Scientist: The target is a bacterial ferredoxin, with this sequence: MTNMTHAHSHPDTCFTCAEACERCVTACLEMGDQDSKHHDLTLCIQLCRDCADICTLCGRLDARGSQFSKQFMQLCADVCEACATECEKHADHHAHCKACAEACRRCAEECRQMAN

The starting binder is a nanobody: QVQLVETGGGLVQAGGSLRLSCAASGNISNVLFMGWFRQAPGKQRELVAAILRFSLEIYADSVKGRFTISRDNTKGSVYLQMNSLKPEDTAVYYCAAVILEEGGEIEQYWGRGTQVTVSS

Structure prediction before any mutation:
Amino acid sequence: MTNMTHAHSHPDTCFTCAEACERCVTACLEMGDQDSKHHDLTLCIQLCRDCADICTLCGRLDARGSQFSKQFMQLCADVCEACATECEKHADHHAHCKACAEACRRCAEECRQMAN
Amino acid sequence: QVQLVETGGGLVQAGGSLRLSCAASGNISNVLFMGWFRQAPGKQRELVAAILRFSLEIYADSVKGRFTISRDNTKGSVYLQMNSLKPEDTAVYYCAAVILEEGGEIEQYWGRGTQVTVSS
């Protein structure tokens, strides 16, 4: 099995997603101070924090060649999909949520492909 | 060091219910994840349900609506309520935890597993 390498690695996709999630958390907290009564961002913040944690773990396990990387890729894909779905609800008004959702969708797709 | 001990497995008829418990002991001060994986004979270990630090609950599609995960943060215990059990739920169920330890190391811990057998 000699897969020619891609221009990027899967750990990079995971870490990029984690970064997008962290930026989204920060942006949501700043907007929540001014807009919370009409734009409840609590769930978005919680999901982005969970997603950032799991994507960081997934990238580290994959880079290490951990025997558990496929199991945690399953989790990572599901968490990223949940996070993306919530962020998309806010994407029209929150650029960081749009960017986070896009990064999460890509990460979930890669994790599902690699978990198989 | 963290130790996970699963209890609550057994034999049950299709349509029945079981409740799995996972008791965690040791240094559990910074848990990122707790959850359940299962492995049927000849199959890859697969995620069943997980609960994350900020209470996001994740379920495999095959168990949504039938299984419920919950956590007692005070005890570091996690539970899996399994309702409407089907023969395809037959597997060894493993508790897993992921902990951020001193020095920034992320460690995974696994229980020994508990057998769940669902007869038709």
């Amino acid at each position: 099995m000699t897969n020619m390498t891609h221009a990027h690695s899967h750990p990079d996709t995971c870490f990029t997603c984690a970064e997008a999630c962290e930026r989204c958390v920060t942006a949501c907290l700043e907007m929540g101070d001014q807009d919370s009564k009409h734009h409840d961002l609590t769930l978005c913040i919680q999901l982005c924090r969970d997603c950032a944690d799991i994507c960081t773990l997934c990238g580290r396990l994959d880079a290490r060649g951990s025997q558990f990387s496929k199991q945690f890729m399953q989790l990572c894909a599901d968490v990223c999909e949940a996070c993306a779905t919530e962020c998309e609800k806010h994407a029209d008004h929150h650029a960081h949520c749009k960017a986070c959702a896009e990064a999460c969708r890509r990460c979930a797709e890669e994790c599902r492909q690699m978990a198989n | 060091q963290v130790q996970l001990v699963e209890t609550g497995g057994g034999l049950v008829q299709a349509g029945g219910s079981l409740r799995l418990s996972c008791a965690a002991s040791g240094n559990i001060s910074n848990v990122l994840f707790m959850g359940w994986f299962r492995q049927a004979p000849g199959k890859q270990r697969e995620l069943v349900a997980a609960i994350l630090r900020f209470s996001l609950e994740i379920y495999a599609d095959s168990v949504k609506g039938r299984f419920t995960i919950s956590r007692d943060n005070t005890k570091g215990s996690v539970y899996l309520q399994m309702n409407s059990l089907k023969p395809e739920d037959t597997a060894v169920y493993y508790c897993a935890a992921v902990i951020l330890e001193e020095g920034g190391e992320i460690e995974q811990y696994w229980g020994r597993g508990t057998q769940v057998t669902v007869s038709s």

Where do they meet?

Colleague: On a helical face of the target, where Ile54, Leu57, Phe68, Phe72, Leu75 and Val79 lie beside the acidic Asp50, Asp53 and Asp78. The binder covers it with its CDR loops and part of its framework. Numbering is sequential along each chain, not by an antibody scheme. All structures and binding effects here are predictions rather than measurements.

Scientist: Call the best design so far the parent. If a variant with binder Leu52 to Tyr were built, would it beat the parent?

Colleague: Probably not; it is predicted to fall far short. Leu52, in CDR2, rests against the target's Asp50, Ile54 and Val79. With tyrosine, no reliable complex emerges, perhaps because the spot cannot hold a large ring with a polar tip.

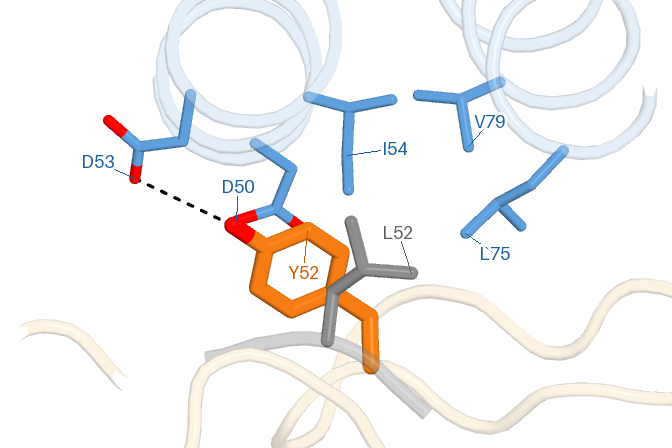
Leu52 to Tyr near target Asp50, Ile54 and Val79, with the old side chain gray, the new one orange and target residues blue. Here and below, any dashes link polar atoms that lie close in one sampled model; only those that persist from model to model count as bonds in the text.

Scientist: With Leu56 to Gln, also in CDR2, does the binder become less sticky?

Colleague: No, it should be about equally sticky. Leucine meets the target's Leu47 and Val79, while glutamine meets its Leu43 instead. Binder Arg53 gains salt bridges to target Asp50 and Asp53, which may offset the lost hydrophobic contact. The parent stays.

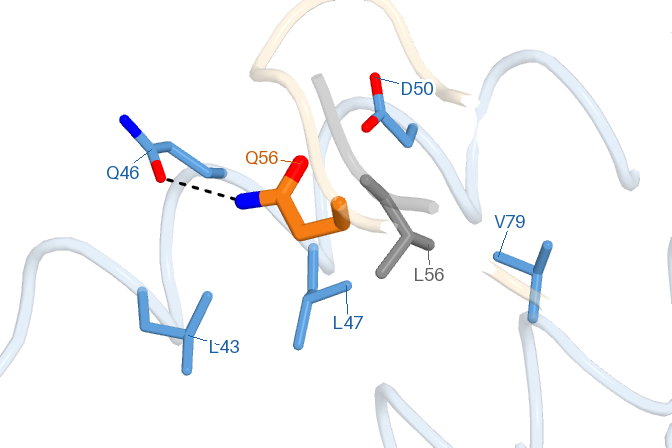
Leu56 to Gln, with target Leu43, Leu47 and Val79.

Scientist: Do Leu32 to Tyr and Ile106 to Val together improve binding?

Colleague: No, predicted binding is worse. In CDR1, Tyr32 leans on target Asp53, which leucine only grazed. In CDR3, Val106 settles against target Leu57, where isoleucine brushed Leu57 and Arg60. Binder Gln108 gains target Phe68, while binder Trp110 loses target Phe72. These exchanges don't clearly explain the drop, and neither mutation can be singled out.

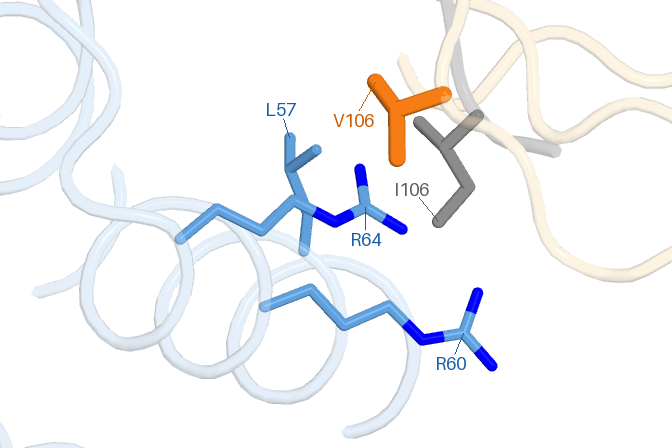
Ile106 to Val, with target Leu57, Arg60 and Arg64.

Scientist: Should the Gly104 to Ser variant bind worse than the parent?

Colleague: No, it is expected to bind about the same. Neither residue at this CDR3 position keeps steady contact with the target. A salt bridge appears between binder Arg53 and target Asp53, with no evident benefit, and the glycine stays.

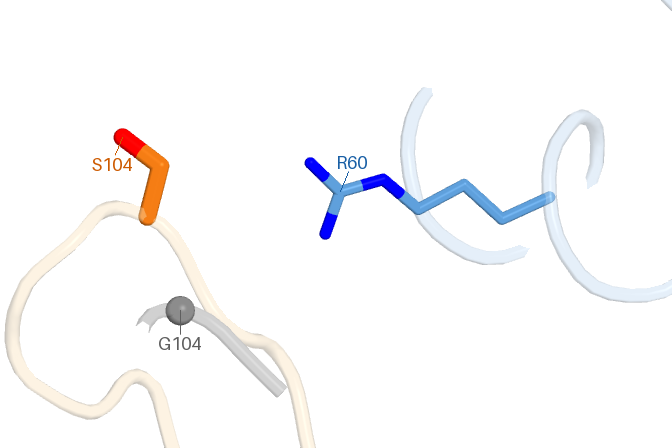
Gly104 to Ser, with target Arg60.

Scientist: Would Leu56 to Trp beat the parent?

Colleague: Probably not; they are predicted to be even. The large ring keeps target Leu47 and reaches Leu43 and Ala82, but gives up Val79. Binder Gln44 and Arg45 add hydrogen bonds, and binder Arg53 pairs with target Asp53. A longer set of contacts need not mean a better design, and Leu56 remains.

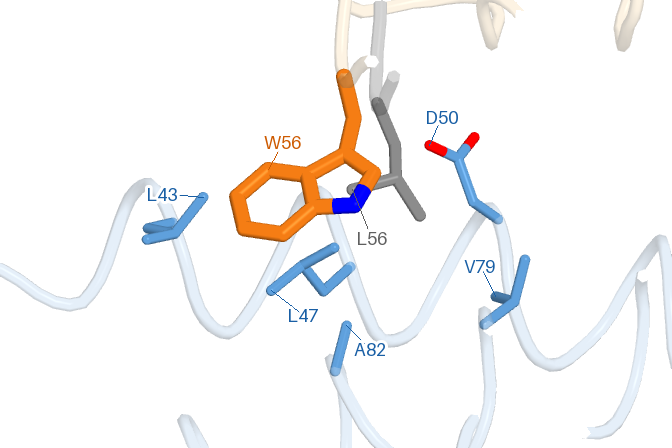
Leu56 to Trp, with target Leu43, Leu47, Val79 and Ala82.

Scientist: With Phe54 to Leu and Leu56 to Ile, does the binder become less sticky?

Colleague: Yes, far less sticky by prediction. The parent's Phe54, in CDR2, lies across target Gln46, Arg49 and Asp50, and its Leu56 touches target Leu47 and Val79. The variant has no dependable placement. Since position 56 tolerates glutamine and tryptophan, I suspect the lost ring, though isoleucine's branching near the backbone could also matter.

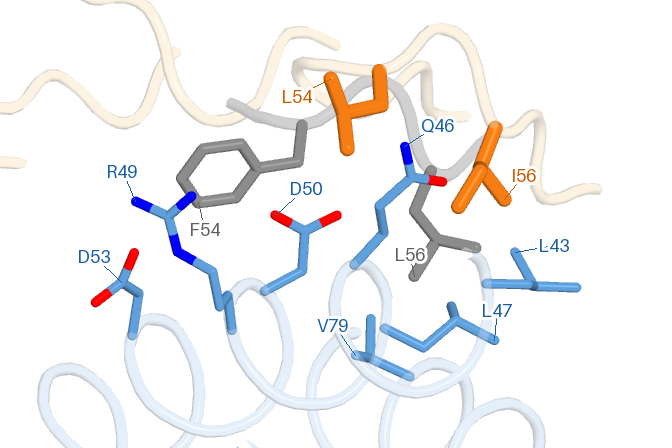
Phe54 to Leu and Leu56 to Ile, with target Gln46, Leu47, Arg49, Asp50 and Val79.

Scientist: Does Arg53 to Glu, in CDR2, make it bind better?

Colleague: No, modelled binding stays about the same. The parent's arginine only skims target Asp50. Glutamate puts a negative charge near target Asp50 and Asp53, which ought to repel, yet costs nothing evident. Perhaps this side chain can turn toward water. Arginine is retained.

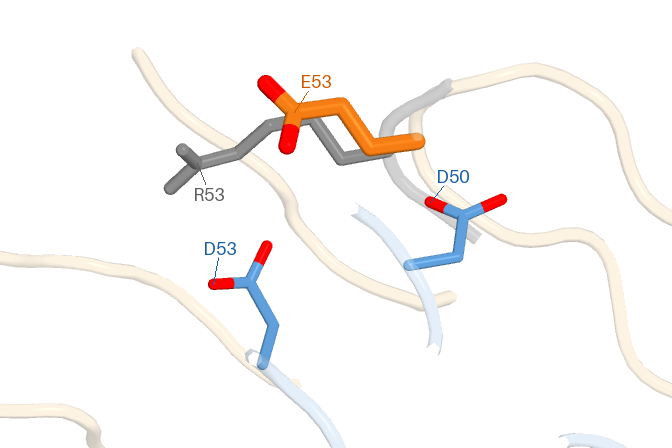
Arg53 to Glu, with target Asp50 and Asp53.

Scientist: Should Phe33 to Glu, in CDR1, bind worse than the parent?

Colleague: Yes, it is predicted to be far worse. The binder's ring nestles against target Phe72 and Leu75, and with glutamate no convincing complex forms. The likely cost is stripping water from a charge at a greasy surface that offers it no partner.

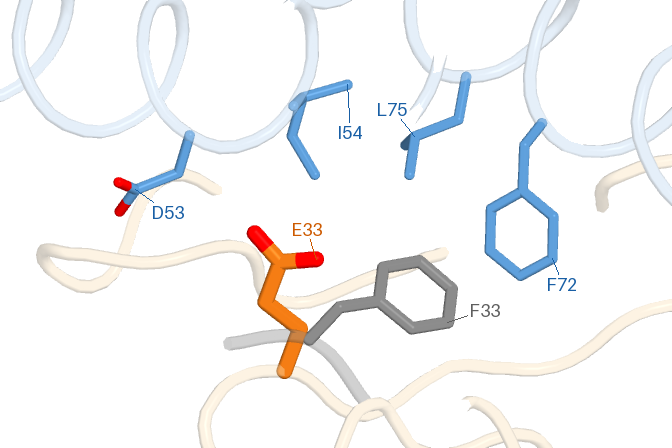
Phe33 to Glu, laid onto the parent's pose, with target Ile54, Phe72 and Leu75.

Scientist: Would the shorter acid, Phe33 to Asp, beat the parent?

Colleague: Probably not; it should fall far short. The binder adopts a different pose, with Asp33 away from target Phe72 and Leu75 and just brushing target His96. Both acids suggest that this patch rejects negative charge.

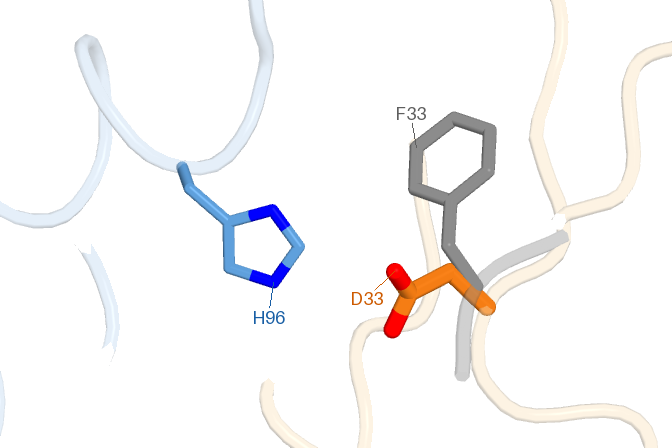
Phe33 to Asp, with the parent laid onto the new pose and target His96 drawn.

Scientist: With binder Ala50 to Tyr, does it become less sticky?

Colleague: Yes, predicted stickiness falls sharply. This CDR2 alanine makes only glancing contact with target Leu75, and tyrosine leaves the binder without a credible pose. Light contact need not mean spare room: a small residue may be what lets the surfaces close.

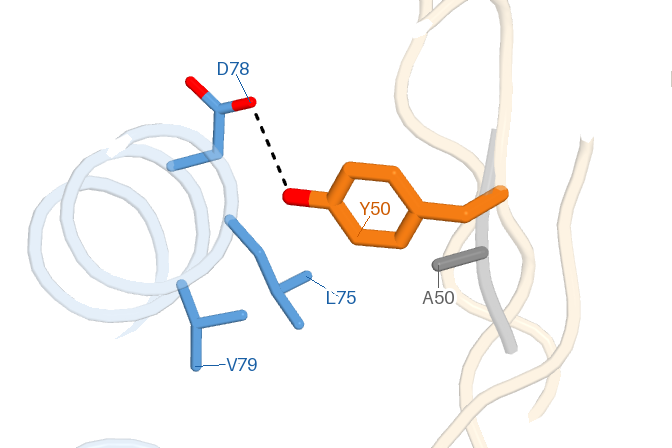
Ala50 to Tyr, with target Leu75, Asp78 and Val79.

Scientist: Does Ser55 to Gly, in CDR2, improve binding?

Colleague: Yes, predicted binding goes up. Serine has no lasting target contact, whereas glycine lightly touches target Asp50, and binder Gln108 gains target Phe68. Those modest changes hardly explain it. Glycine allows backbone angles that other residues disfavor, so it may help the loop settle. This variant becomes the parent.

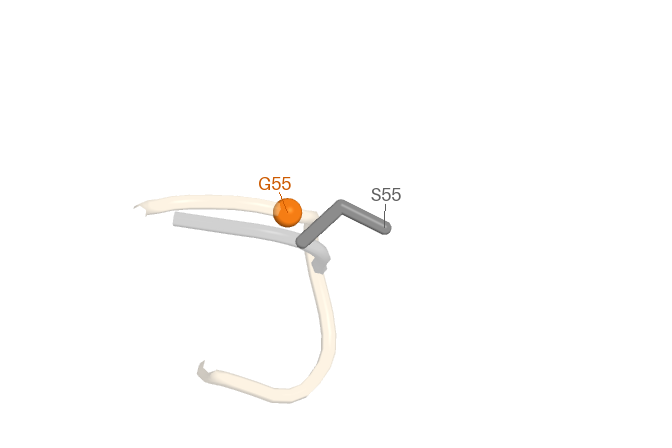
Ser55 to Gly, with no target residue close enough to be drawn.

Scientist: Should Leu32 to Ile with Ile58 to Tyr bind worse than this new parent?

Colleague: No, it should bind better. Position 32 touches target Asp53 before and after. In CDR2, Tyr58 keeps target Leu75 and Asp78 but releases Val79; a ring with a hydroxyl plausibly suits that border between oily and charged surface. Binder Phe37 gains target Phe72. Meanwhile binder Phe33 loses target Ile54, binder Arg45 stops leaning on target Gln71, and binder Leu47 loses a backbone hydrogen bond to target Gln74. The credit can't be divided, and both mutations carry forward.

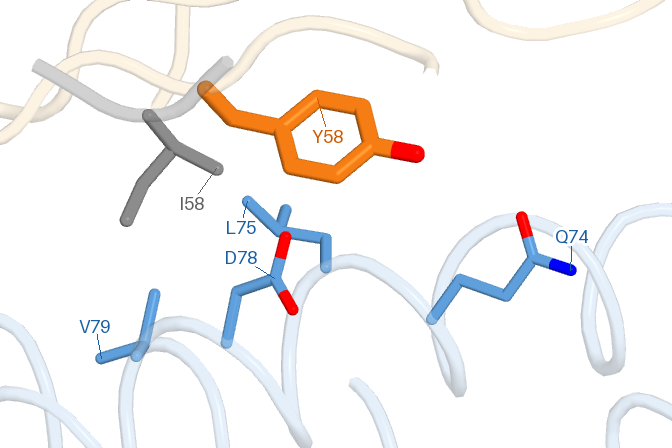
Ile58 to Tyr, with target Gln74, Leu75, Asp78 and Val79.

Scientist: Would Leu56 to Phe beat that parent?

Colleague: Most likely, yes, on the predictions. Here leucine touches target Leu47, Asp50 and Val79, with a backbone hydrogen bond to Asp50. Phenylalanine keeps all that except Leu47, and extends to target Leu75, Asp78 and Ala82. Binder Leu52 also gains target Leu75, and binder Leu100 gains target Leu57. The ring seems to fill this surface well. Tryptophan brought no gain, but it is bulkier and had different neighbors in the earlier parent. Phe56 is kept.

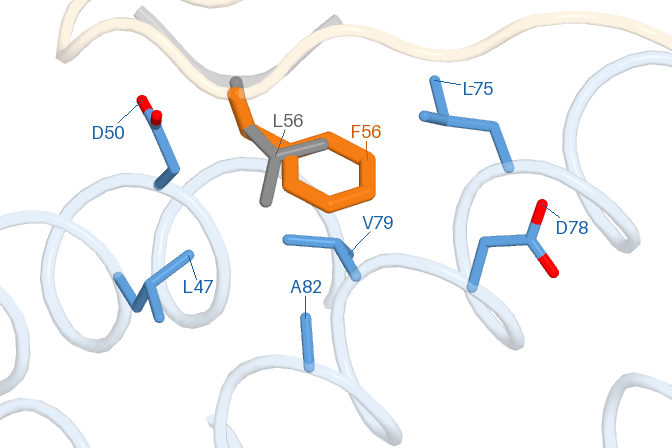
Leu56 to Phe, with target Leu47, Asp50, Leu75, Asp78, Val79 and Ala82.

Scientist: With Leu52 to Lys and Phe54 to Ser, does the binder become less sticky?

Colleague: Yes, it is expected to be much less sticky. Leu52 now contacts target Asp50, Ile54 and Leu75, while Phe54 covers target Gln46, Arg49 and Asp50 and bonds to Asp50 through its backbone. The variant cannot be placed with confidence. Putting a charge among hydrophobic residues or removing the ring could each be responsible.

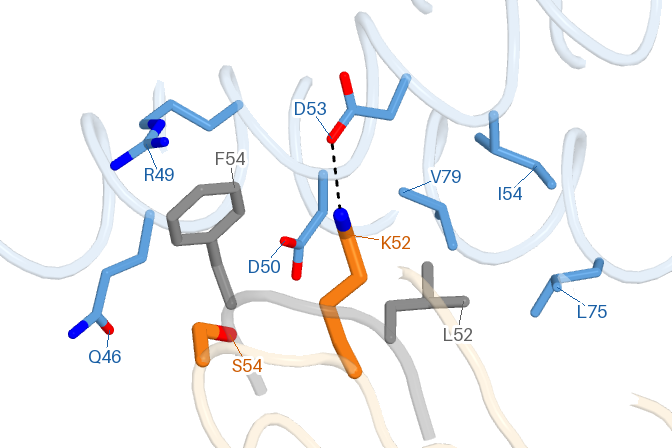
Leu52 to Lys and Phe54 to Ser, with target Gln46, Arg49, Asp50, Ile54 and Leu75.

Scientist: Do Phe54 to Pro and Tyr58 to Pro improve binding?

Colleague: No, computed binding is far worse. The pose shifts, and Pro54 holds none of phenylalanine's contacts. Pro58 keeps target Leu75 but drops Gln74 and Asp78. Binder Arg53 and Arg45 lose backbone hydrogen bonds, and binder Leu52 leaves target Leu75, though binder Phe33 and the framework pick up some contact. Proline restricts the backbone and has no amide hydrogen to donate, so it may distort CDR2.

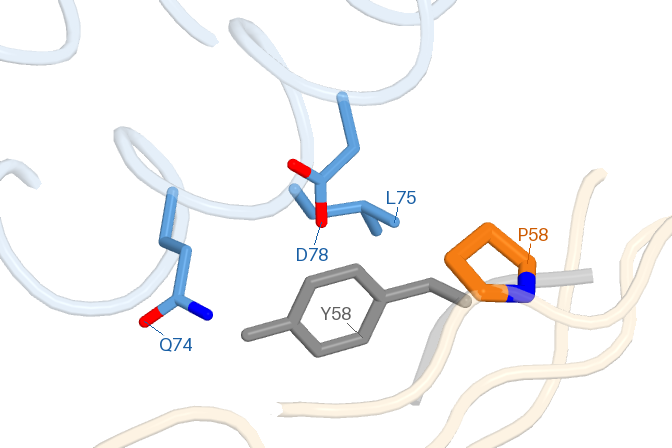
Tyr58 to Pro, with target Gln74, Leu75 and Asp78.

Scientist: Should Phe54 to Tyr with Glu105 to Arg bind worse than the parent?

Colleague: No, the prediction is about the same. Tyr54 preserves the contacts with target Gln46, Arg49 and Asp50, including the backbone bond, which fits the idea that the ring matters. In CDR3, Glu105 grazes target Arg60, and Arg105 grazes Arg60 and Arg64, perhaps too loosely for charge to count. Binder Phe56 gains target Leu47, but the parent stands.

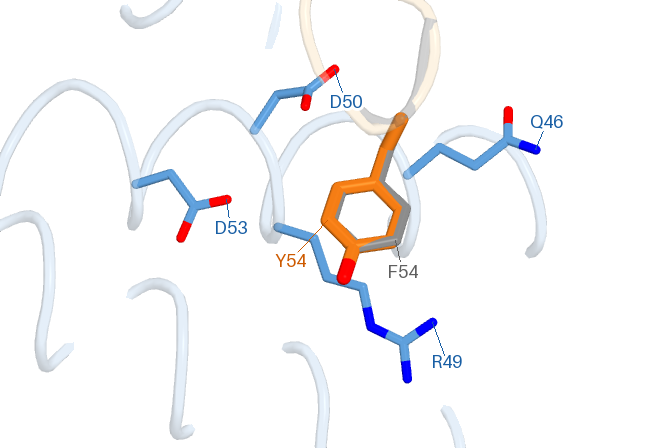
Phe54 to Tyr, with target Gln46, Arg49 and Asp50.

Scientist: Would Ile32 to Phe with Leu52 to Arg beat the parent?

Colleague: Probably not; it is predicted to fall well short. Ile32 sits against target Asp53, and Leu52 against target Asp50, Ile54 and Leu75, but the variant yields no trustworthy complex. Despite the nearby acids, arginine may be too long and polar for leucine's place. The added bulk at 32 could contribute too.

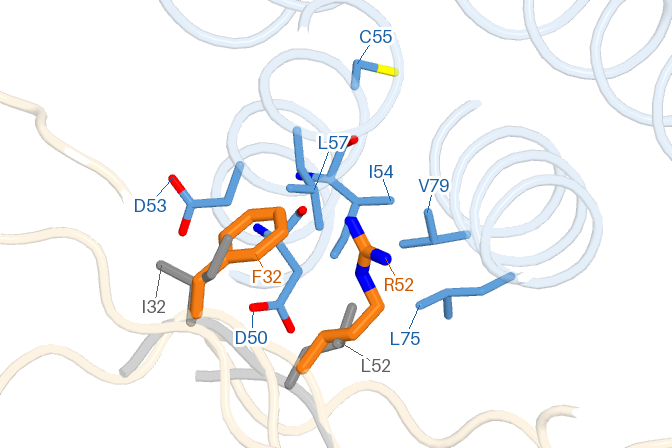
Leu52 to Arg and Ile32 to Phe, laid onto the parent's pose, with target Asp50, Asp53, Ile54 and Leu75.

Scientist: With Phe33 to Leu, does the binder become less sticky?

Colleague: No, it should be about as sticky. Leucine keeps target Phe72 and lets go of Leu75. Set beside the acids, this suggests that position 33 needs hydrophobic character more than an aromatic ring. Phe33 stays.

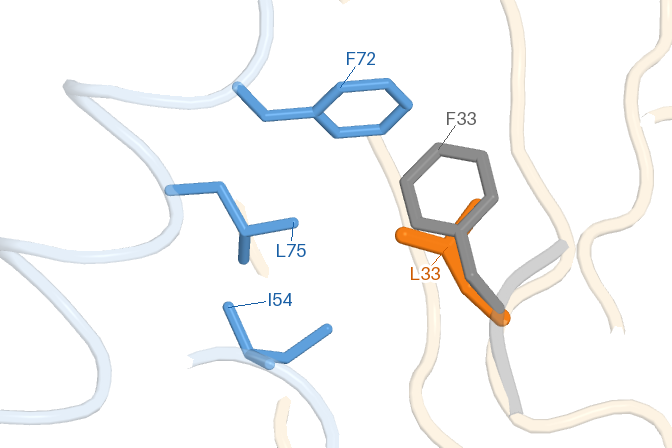
Phe33 to Leu, with target Ile54, Phe72 and Leu75.

Scientist: Do Leu52 to Phe and Tyr58 to Phe improve binding?

Colleague: No, predicted binding is worse. Phe52 keeps leucine's contacts and adds target Val79, while Phe58 retains target Leu75 and Asp78 but loses Gln74. Binder Phe56 trades target Leu75 for Leu47, binder Phe37 loses target Phe72, and binder Arg53 loses its backbone bond to target Asp50. The bigger residue at 52 may crowd its neighbors, or the missing hydroxyl at 58 may matter.

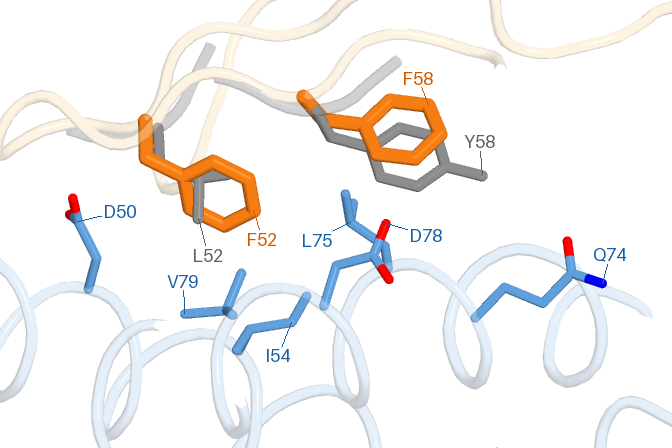
Leu52 to Phe and Tyr58 to Phe, with target Asp50, Ile54, Gln74, Leu75, Asp78 and Val79.

Scientist: Which design is best overall?

Colleague: The one combining Leu32 to Ile, Ser55 to Gly, Leu56 to Phe and Ile58 to Tyr. It is predicted to bind far better than the start, with a confidently modelled interface: QVQLVETGGGLVQAGGSLRLSCAASGNISNVIFMGWFRQAPGKQRELVAAILRFGFEYYADSVKGRFTISRDNTKGSVYLQMNSLKPEDTAVYYCAAVILEEGGEIEQYWGRGTQVTVSS

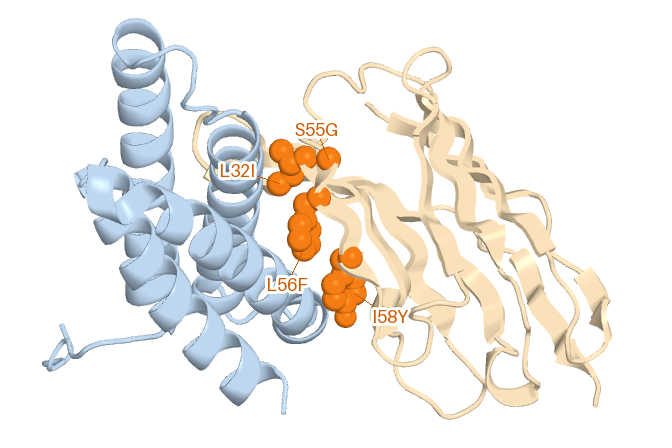
The whole final complex, with the target pale blue, the binder pale orange and side chains that differ from the start as orange spheres.

Scientist: So what does this target want from a binder?

Colleague: The predictions favor hydrophobic cover over the target's Ile54, Phe72, Leu75 and Val79, together with backbone hydrogen bonds from binder residues 53 to 56 to target Asp50. The binder's CDR3 covers target Leu57, and its framework meets target Phe68 and Gln71.

On the binder, they favor phenylalanine or leucine at 33, a small residue at 50, leucine at 52, an aromatic ring at 54, glycine at 55 and phenylalanine at 56. Tyrosine at 58 and isoleucine at 32 are supported as a pair, as the evidence for the ring at 54 also comes from paired mutations.

They argue against acids at 33, bulk at 50, tyrosine at 52 and, less certainly, other large or charged residues at 52 and prolines in CDR2. Reversing the charge at 53 or 105 makes little apparent difference, so close fit and backbone geometry look more rewarding here than matching charges.